The target is a HIT domain-containing protein from Candidatus Levybacteria.

Target sequence: MRCDICLSNSGKKRISPGKQIYNGKFWLIEHAYPSKIKGWLVIVLKKHKNVLHDLTPEEFKELSMLQHKTSILLKNEFDCKKEYIACFSEKKHYQHIHFHIIPVAKNLSDNNLGPNLFFLGGKLLPQKEIINICSRLNKNIRT

Starting nanobody, numbered sequentially along the chain: QVQLVESGGGLVQPGRSLRLSCAASGYTFLYSVVAWYRQAPGKQRELVASIALDVITRYADSVKGRFTISRDNGKNTVYLQMNSLKPEDTAVYYCNVQDLDYWGQGTQVTVSS

This is the structural model for those sequences.
């Protein structure tokens, strides 16, 4: 079965218009595309695995460190009030394990908290803006 | 290059069921919200149900408990199961990909004796 995450990871068919934010031992960090939310990041497993119970302890150790680093990064860059983390890998061609980490804006109304965040209306971010965000986050995640 | 095709509409008696399908092709991204809207004659188009990340669902109050939005992972298809249909459910039903603002052509549902 074709895996579009593998094609993106290899560079054959990139999903994000911006550069990779982080290239670790087991995980990559990308900005979601398309996205309505600045700083919606995806922590993507390098190897093709579709289920969490197939991950190694070392893959989970790096994931935990990256979730912590990106939580701090998102707070510093976007001044969010908190971050949501989710792993849903069900769409055809995208079942390859990836974790969302999503900044929740301080001014977001209570009616849009939790799962309602995914149903927010509004315009998609322009590609140029995502490219700029990726470059900035790439520089800042290393400090 | 996303194409959306609605099907499954028809004329049915009150209390019966219909299943609408939204077949999608040309998917190019991960995080779309797919929604069903309906528009009755002389009324504004209204949201009926939506699905995010293929698993998180929302419903209009008027259809909660009667309608179910779902996705078939093997067929790239989003469904709207409509049970206990009422005359008030009569409308053209539209499938929409919110993130890309793509709309289907619509399928007519008529609930009448």
């Amino acid at each position: 079965m074709r895996c579009d995450i593998c094609l993106s990871n290899s560079g054959k068919k990139r999903i994000s218009p911006g550069k990779q934010i982080y290239n670790g031992k087991f995980w990559l960090i990308e900005h979601a595309y398309p996205s309505k939310i600045k700083g919606w990041l995806v922590i993507v497993l390098k190897k093709h695995k579709n289920v969490l119970h197939d991950l190694t302890p070392e893959e989970f150790k790096e994931l935990s460190m990256l979730q912590h680093k990106t939580s701090i990064l998102l707070k510093n860059e976007f001044d969010c009030k908190k971050e949501y983390i989710a792993c849903f890998s069900e769409k055809k061609h995208y079942q390859h394990i990836h974790f969302h980490i999503i900044p929740v804006a301080k001014n977001l109304s209570d009616n849009n908290l939790g799962p309602n965040l995914f149903f927010l209306g509004g315009k998609l971010l322009p590609q140029k803006e995502i490219i700029n965000i990726c470059s900035r986050l790439n520089k800042n995640i290393r400090t | 290059q996303v194409q959306l095709v609605e099907s499954g509409g028809g004329l049915v008696q009150p209390g019966r069921s219909l299943r609408l399908s939204c077949a999608a092709s040309g998917y190019t991204f991960l995080y779309s919200v797919v929604a069903w809207y309906r528009q009755a004659p002389g009324k504004q188009r209204e949201l009926v149900a939506s699905i995010a990340l293929d698993v998180i669902t929302r419903y209009a109050d008027s259809v909660k408990g009667r309608f179910t939005i779902s996705r078939d992972n093997g067929k790239n298809t989003v469904y709207l199961q409509m049970n206990s249909l009422k005359p008030e459910d009569t409308a053209v039903y539209y499938c929409n990909v919110q993130d890309l603002d793509y709309w289907g052509q619509g399928t007519q549902v008529t609930v009448s004796s």

The structures and binding effects described here may be plausible, but all are computed and none has been measured.

Round 1 makes F29L+L30R+D54S+R58K, which is predicted to weaken binding. In the starting nanobody, the first parent sequence, CDR1 residues F29 and L30 graze target K91 and rest on target Y94, respectively. In CDR2, D54 lies against target K91 and R58 against target F119. The variant has no reliable pose, and the loss cannot be assigned to any one substitution.

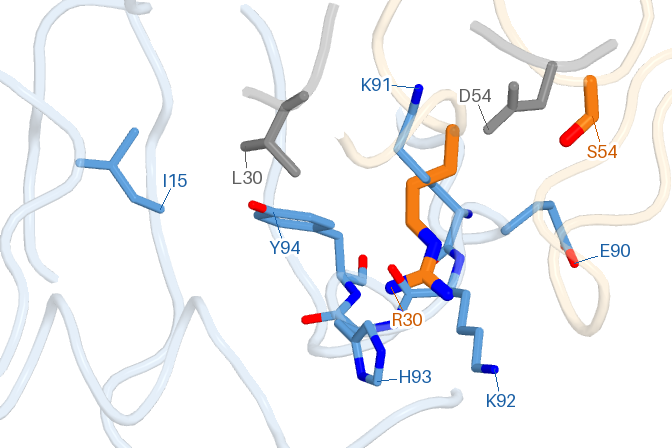
L30R and D54S near target E90, K91 and Y94, with old side chains in gray, new ones in orange and target residues in blue. Only one of the repeated predictions is pictured each time, with dashes for its possible hydrogen bonds; a bond that most other predictions lack is treated as absent in the text.

In round 2, L30F alone is expected to hurt. The leucine's contact with target Y94 gives way to an uncertain binding mode. Phenylalanine is also hydrophobic, so its larger, rigid ring may be the difficulty.

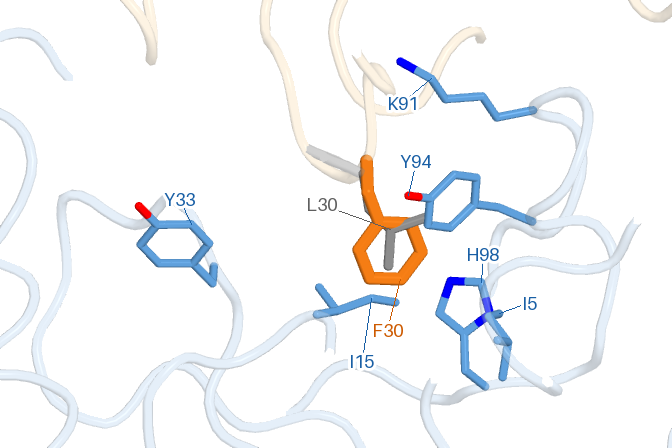
L30F with target Y33, K91 and Y94.

Y31H+A52L+L53S+D99Y, in round 3, is predicted to weaken binding. The parent's Y31 sits against target A32, W40, V42 and H100. In CDR2, A52 meets target F118 and F119, and L53 meets target F88 and F118, while D99 in CDR3 forms a salt bridge with target K36. With all these sites altered, no convincing complex emerges and the cause remains open.

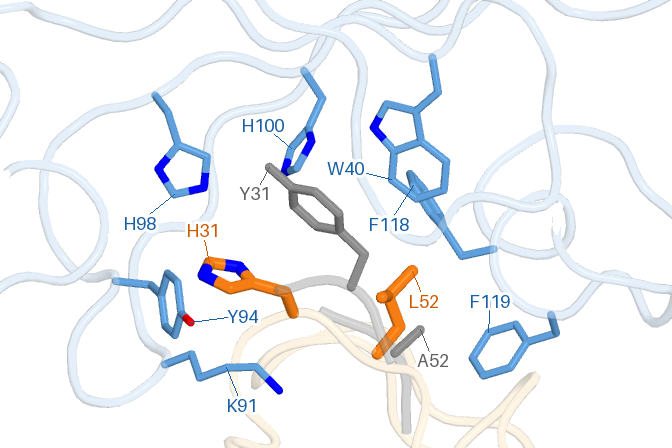
Y31H and A52L with target W40, H100, F118 and F119.

Round 4 tries S50M, and predicted binding stays about the same. Methionine touches target F119 from CDR2, as serine does, and binder R58 gains a hydrogen bond to target N116. The longer side chain apparently fits without adding much, and it is not kept.

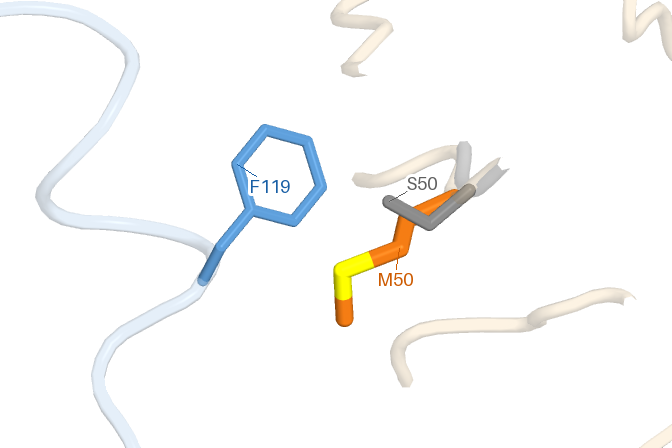
S50M beside target F119.

V55W is expected to hurt in round 5. The parent's valine in CDR2 leans on target F88, whereas the tryptophan variant cannot be placed with confidence. The site may have too little room for so large a ring system.

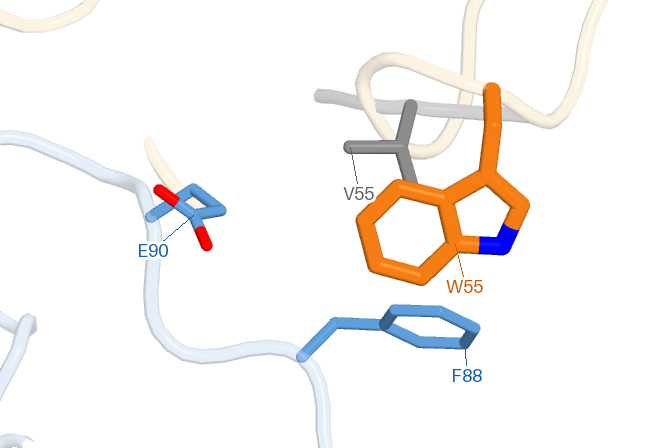
V55W near target F88 and E90.

Round 6 brings D99M, which is predicted to weaken binding. The aspartate lies against target K36 and L124 and pairs with the lysine's positive charge. Methionine could in principle suit the leucine, but it cannot form a salt bridge, a likely reason why the variant finds no dependable pose.

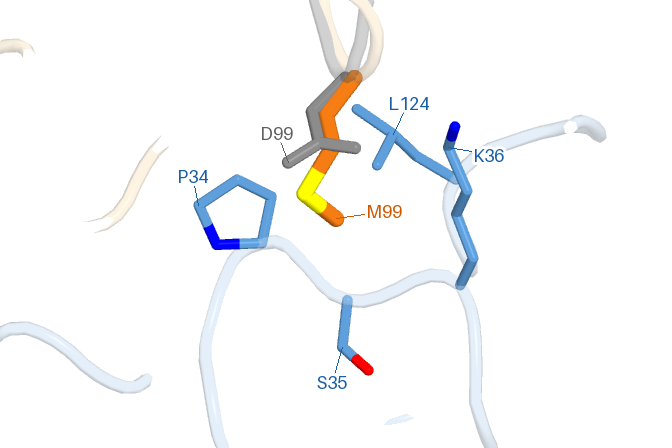
D99M near target K36 and L124.

In round 7, L30F+I51N+D99L is expected to hurt. It repeats the phenylalanine near target Y94, again removes the charge facing target K36, and makes polar a CDR2 residue that only brushes target F119. The pose is unresolved. Rounds 2 and 6 offer possible causes, so little can be concluded about I51N.

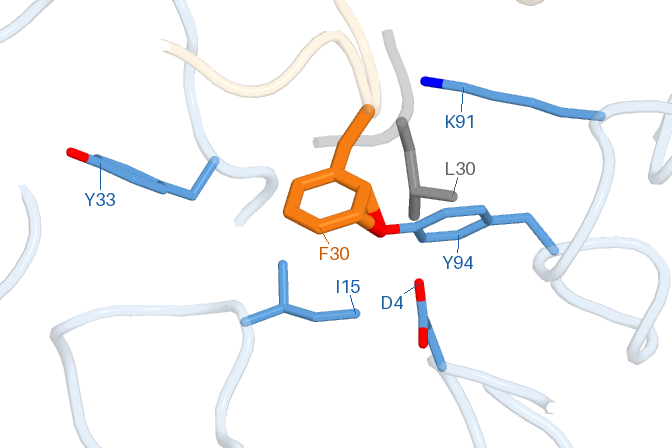
L30F with target I15, K91 and Y94.

Round 8 combines T28Y+S50F+R58H and is predicted to weaken binding. In the parent, T28 in CDR1 hardly reaches target Y94, while S50 and R58 both contact target F119. Two new rings might crowd F119, but without a trustworthy model of the complex this is conjecture.

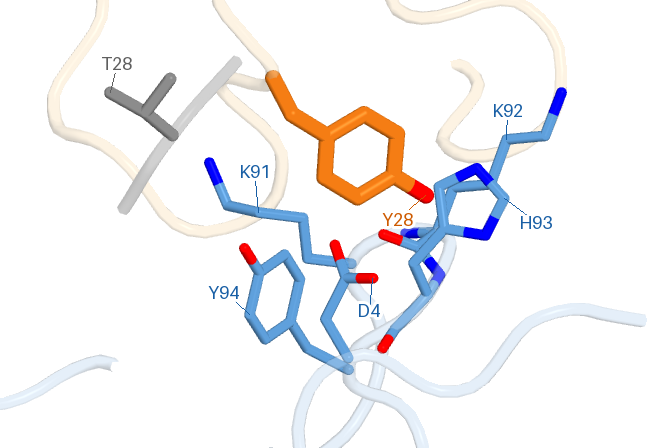
T28Y near target K91, H93 and Y94.

I56D, the substitution in round 9, is expected to hurt. The isoleucine in CDR2 covers part of target F118 and F119, and the aspartate variant has no clear binding mode. Burying a carboxylate against these nonpolar rings would probably cost hydration with no charge partner in return.

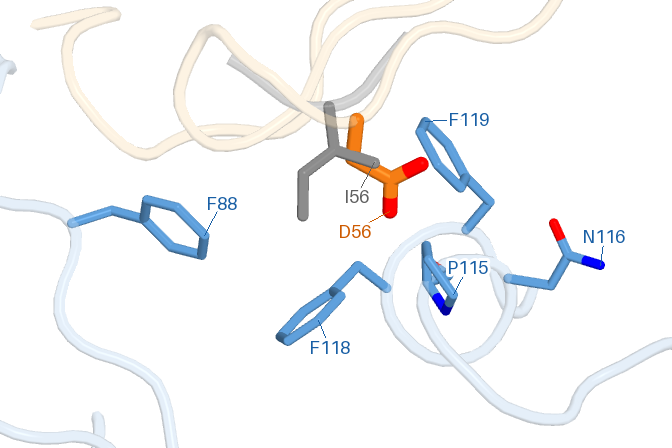
I56D near target P115, F118 and F119.

With L30N in round 10, predicted binding is essentially unchanged. The leucine's contact with target Y94 disappears and asparagine makes no lasting replacement. That contact therefore seems dispensable, and the result for L30F looks more like a poor fit of the ring than a need for leucine. The parent sequence is still the starting nanobody.

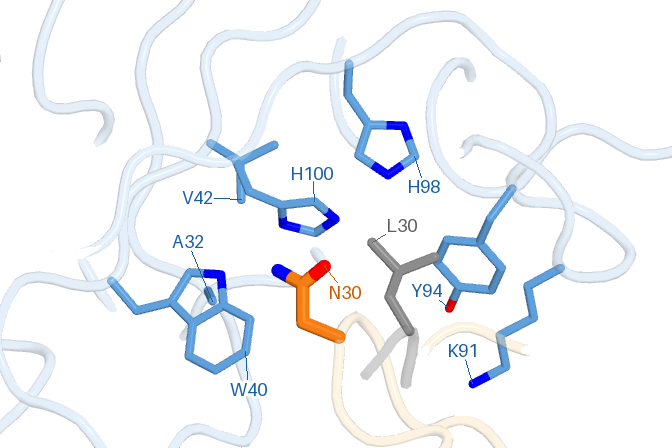
L30N with target W40, K91 and Y94.

Round 11 makes D99E, which is predicted to strengthen binding. Glutamate keeps the salt bridge with target K36 and the contact with target L124. Next to it, binder Q98 gains a hydrogen bond to the backbone of target L120, while binder D54 stops resting against target K91. The extra methylene may let CDR3 settle more comfortably while preserving the charge pair. D99E enters the parent sequence.

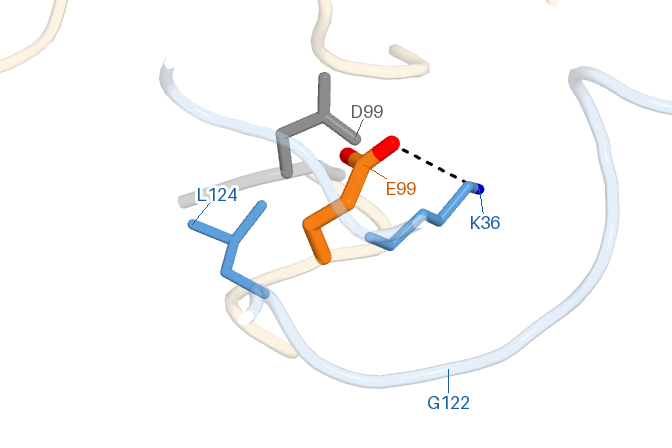
D99E with target K36, G122 and L124.

L53E in round 12 is expected to hurt. In the current parent, L53 nestles among target W40, F88 and F118, and with glutamate no reliable pose remains. As at binder position 56, a negative charge seems ill suited to aromatic surroundings.

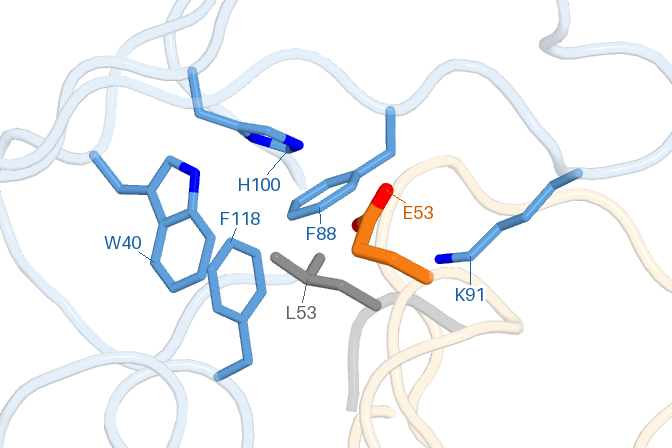
L53E with target W40, F88 and F118.

Round 13 tests L30V+D54N+I56Y+L100V and is predicted to weaken binding greatly. The parent has L30 on target Y94, D54 in a salt bridge with target K91, I56 against target P115, F118 and F119, and L100 of CDR3 just reaching target L124. The variant cannot be positioned reliably, and the old contacts do not reveal why the loss is so large.

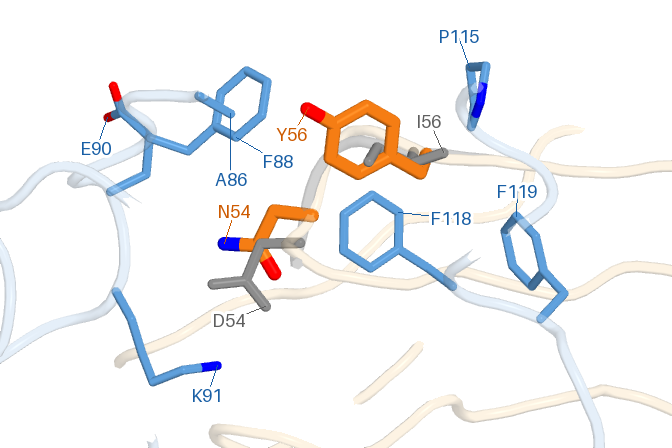
I56Y and D54N near target K91, P115, F118 and F119.

In round 14, S32L is expected to help. This CDR1 serine has no consistent contact with the target, whereas leucine reaches target P34. Binder L100 also closes onto target L124. A hydrophobic side chain probably makes use of nonpolar surface that serine leaves uncovered. S32L joins D99E in the parent sequence.

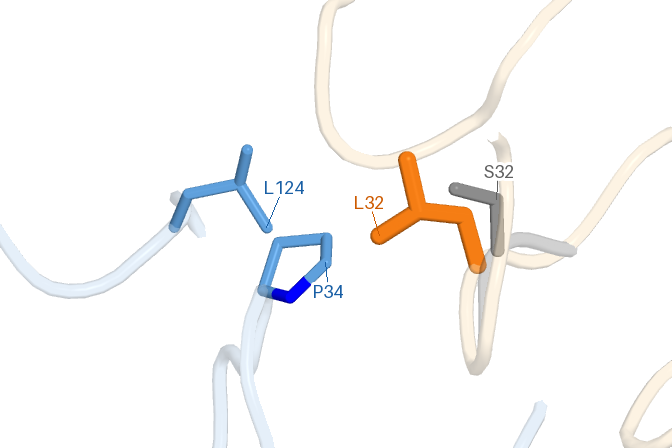
S32L with target P34 and L124.

Y31L+V55G+I56F, in round 15, is predicted to weaken binding sharply. The parent's Y31 contacts target A32, W40 and H100, V55 contacts target F88, and I56 contacts target F118 and F119. No credible pose is found for the variant. Glycine removes the side chain facing F88 and may loosen CDR2, but this round cannot separate the three effects.

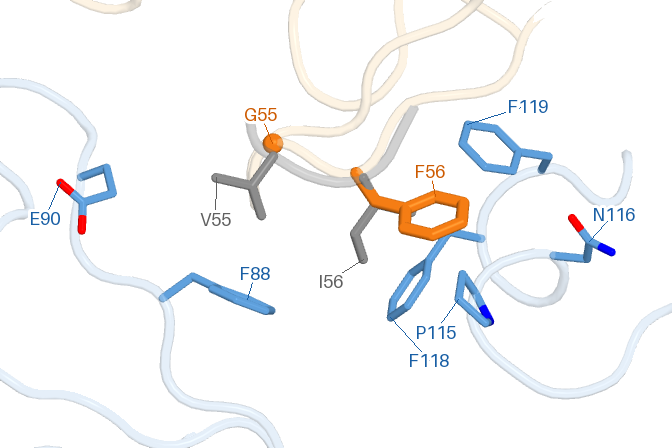
I56F and V55G near target F88, F118 and F119.

Round 16 introduces L53F+D54G+I56F, which is predicted to strengthen binding. Where L53 touches target W40 and F118, F53 also reaches target A86, F88 and H100. F56 keeps the isoleucine's contacts with target F118 and F119 and adds target P115. G54 gives up the salt bridge with target K91. Elsewhere, binder Y31 leaves target A32 and hydrogen-bonds to target H98, and binder R58 hydrogen-bonds to target N116.

Fuller packing in the aromatic patch plausibly outweighs the lost charge pair, although no substitution is isolated. I56F also appears in round 15, so it is evidently not harmful in every setting. All three substitutions pass into the parent sequence.

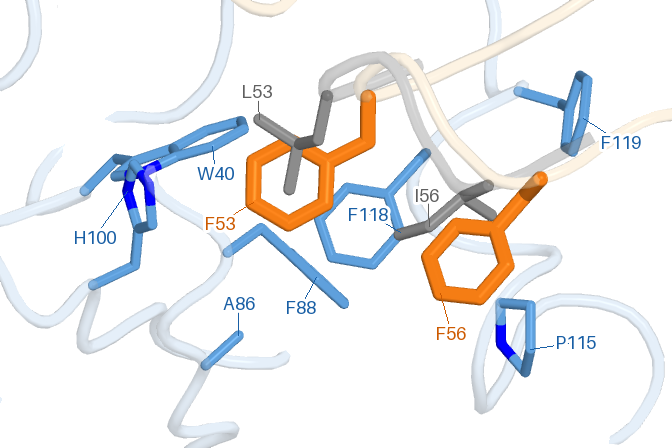
L53F and I56F with target W40, F88, H100, P115, F118 and F119.

In round 17, L30E+Y31L+T57L+R58K is expected to help. L30 rests on target K91 and Y94, whereas E30 only skims K91. L31 keeps the tyrosine's contact with target W40 but loses the one with target H100 and the hydrogen bond to target H98. In CDR2, position 57 remains marginal to target F119, and K58 retains the arginine's hydrogen bond to target N116 and its contact with F119.

The gains lie elsewhere: binder T28 meets target K91, binder L32 reaches target L124, and binder F53 extends to target I102. In the framework, N73 loses its contact with K91 and R71 no longer sits near that like charge. A smaller residue at 31 may let its neighbors seat better, though credit belongs to the set, which is carried forward whole. With Y31L and I56F now both accommodated, V55G becomes the leading suspect for round 15.

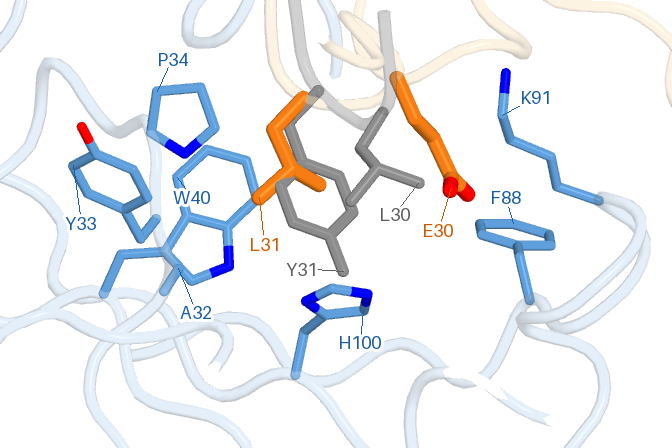
Y31L and L30E with target P34, W40, K91 and H100.

Round 18 makes A52G+E99D+L100Q, which is predicted to weaken binding. The parent's A52 sits against target F118 and F119, but glycine scarcely reaches F119. D99 loses the glutamate's salt bridge with target K36 and contact with target L124, hydrogen-bonding instead to target G122 and K123. Q100 stays against L124, adds K123, and bonds to the backbone of G122 and L124.

The nanobody shifts: its V2 meets target P34 and L124 and its G26 bonds to target K91, while its Y27, T28 and L32 lose contacts with P34, K91 and L124, respectively. The new contacts apparently do not repay the lost packing and charge pair. The parent sequence is unchanged.

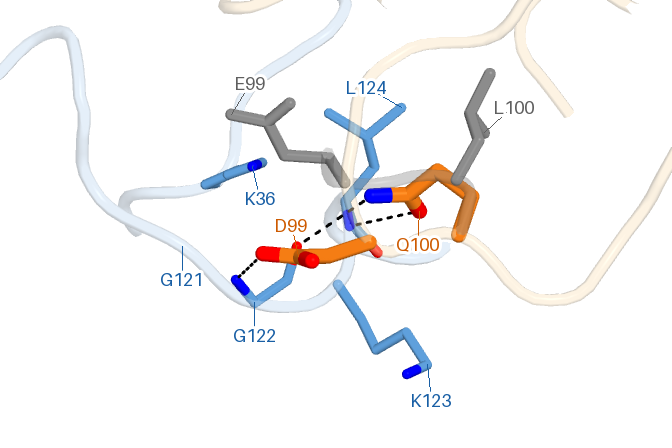
E99D and L100Q with target K36, G122, K123 and L124.

The best design overall comes from round 17 and carries L30E+Y31L+S32L+L53F+D54G+I56F+T57L+R58K+D99E. Its interface is modelled with confidence, and it is predicted to bind far more strongly than the starting nanobody.

Final sequence: QVQLVESGGGLVQPGRSLRLSCAASGYTFELLVVAWYRQAPGKQRELVASIAFGVFLKYADSVKGRFTISRDNGKNTVYLQMNSLKPEDTAVYYCNVQELDYWGQGTQVTVSS

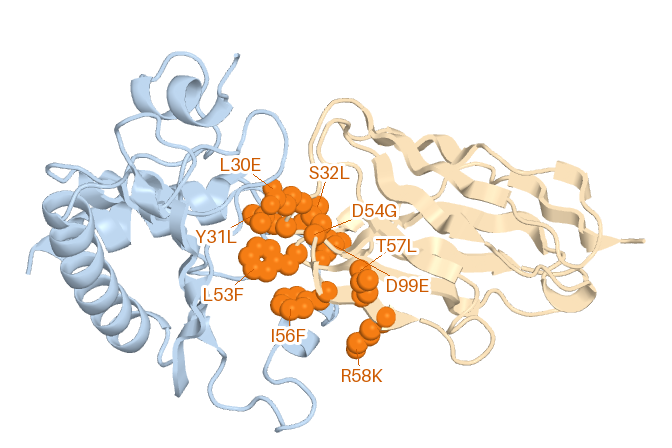
The whole final complex, with the target in pale blue, the binder in pale orange and side chains that differ from the start as orange spheres.

The predictions favor a binder that covers the target's aromatic patch of W40, F88, F118 and F119 with well-fitted hydrophobic side chains. In the best design, binder F53 and F56, introduced together, cover much of it, supported by L31 on W40, the compact V55 on F88, and V33 and A52 at F119. Binder K58 adds a hydrogen bond to target N116.

Beside this patch, the models favor leucine at binder position 32 for target P34 and L124, and an acid at 99 for target K36, with glutamate preferred to aspartate. Binder Y27 also rests on P34, L100 lies against L124, and Q98 bonds to the backbone of target F119 and L120. The contact between binder position 30 and target Y94 appears expendable, as does the salt bridge between binder position 54 and target K91.

The predictions argue against acids at binder positions 53 and 56, phenylalanine at 30, tryptophan at 55 and a neutral residue such as methionine at 99. Glycine at 52 or 55 is also suspect, though each is seen only in combination.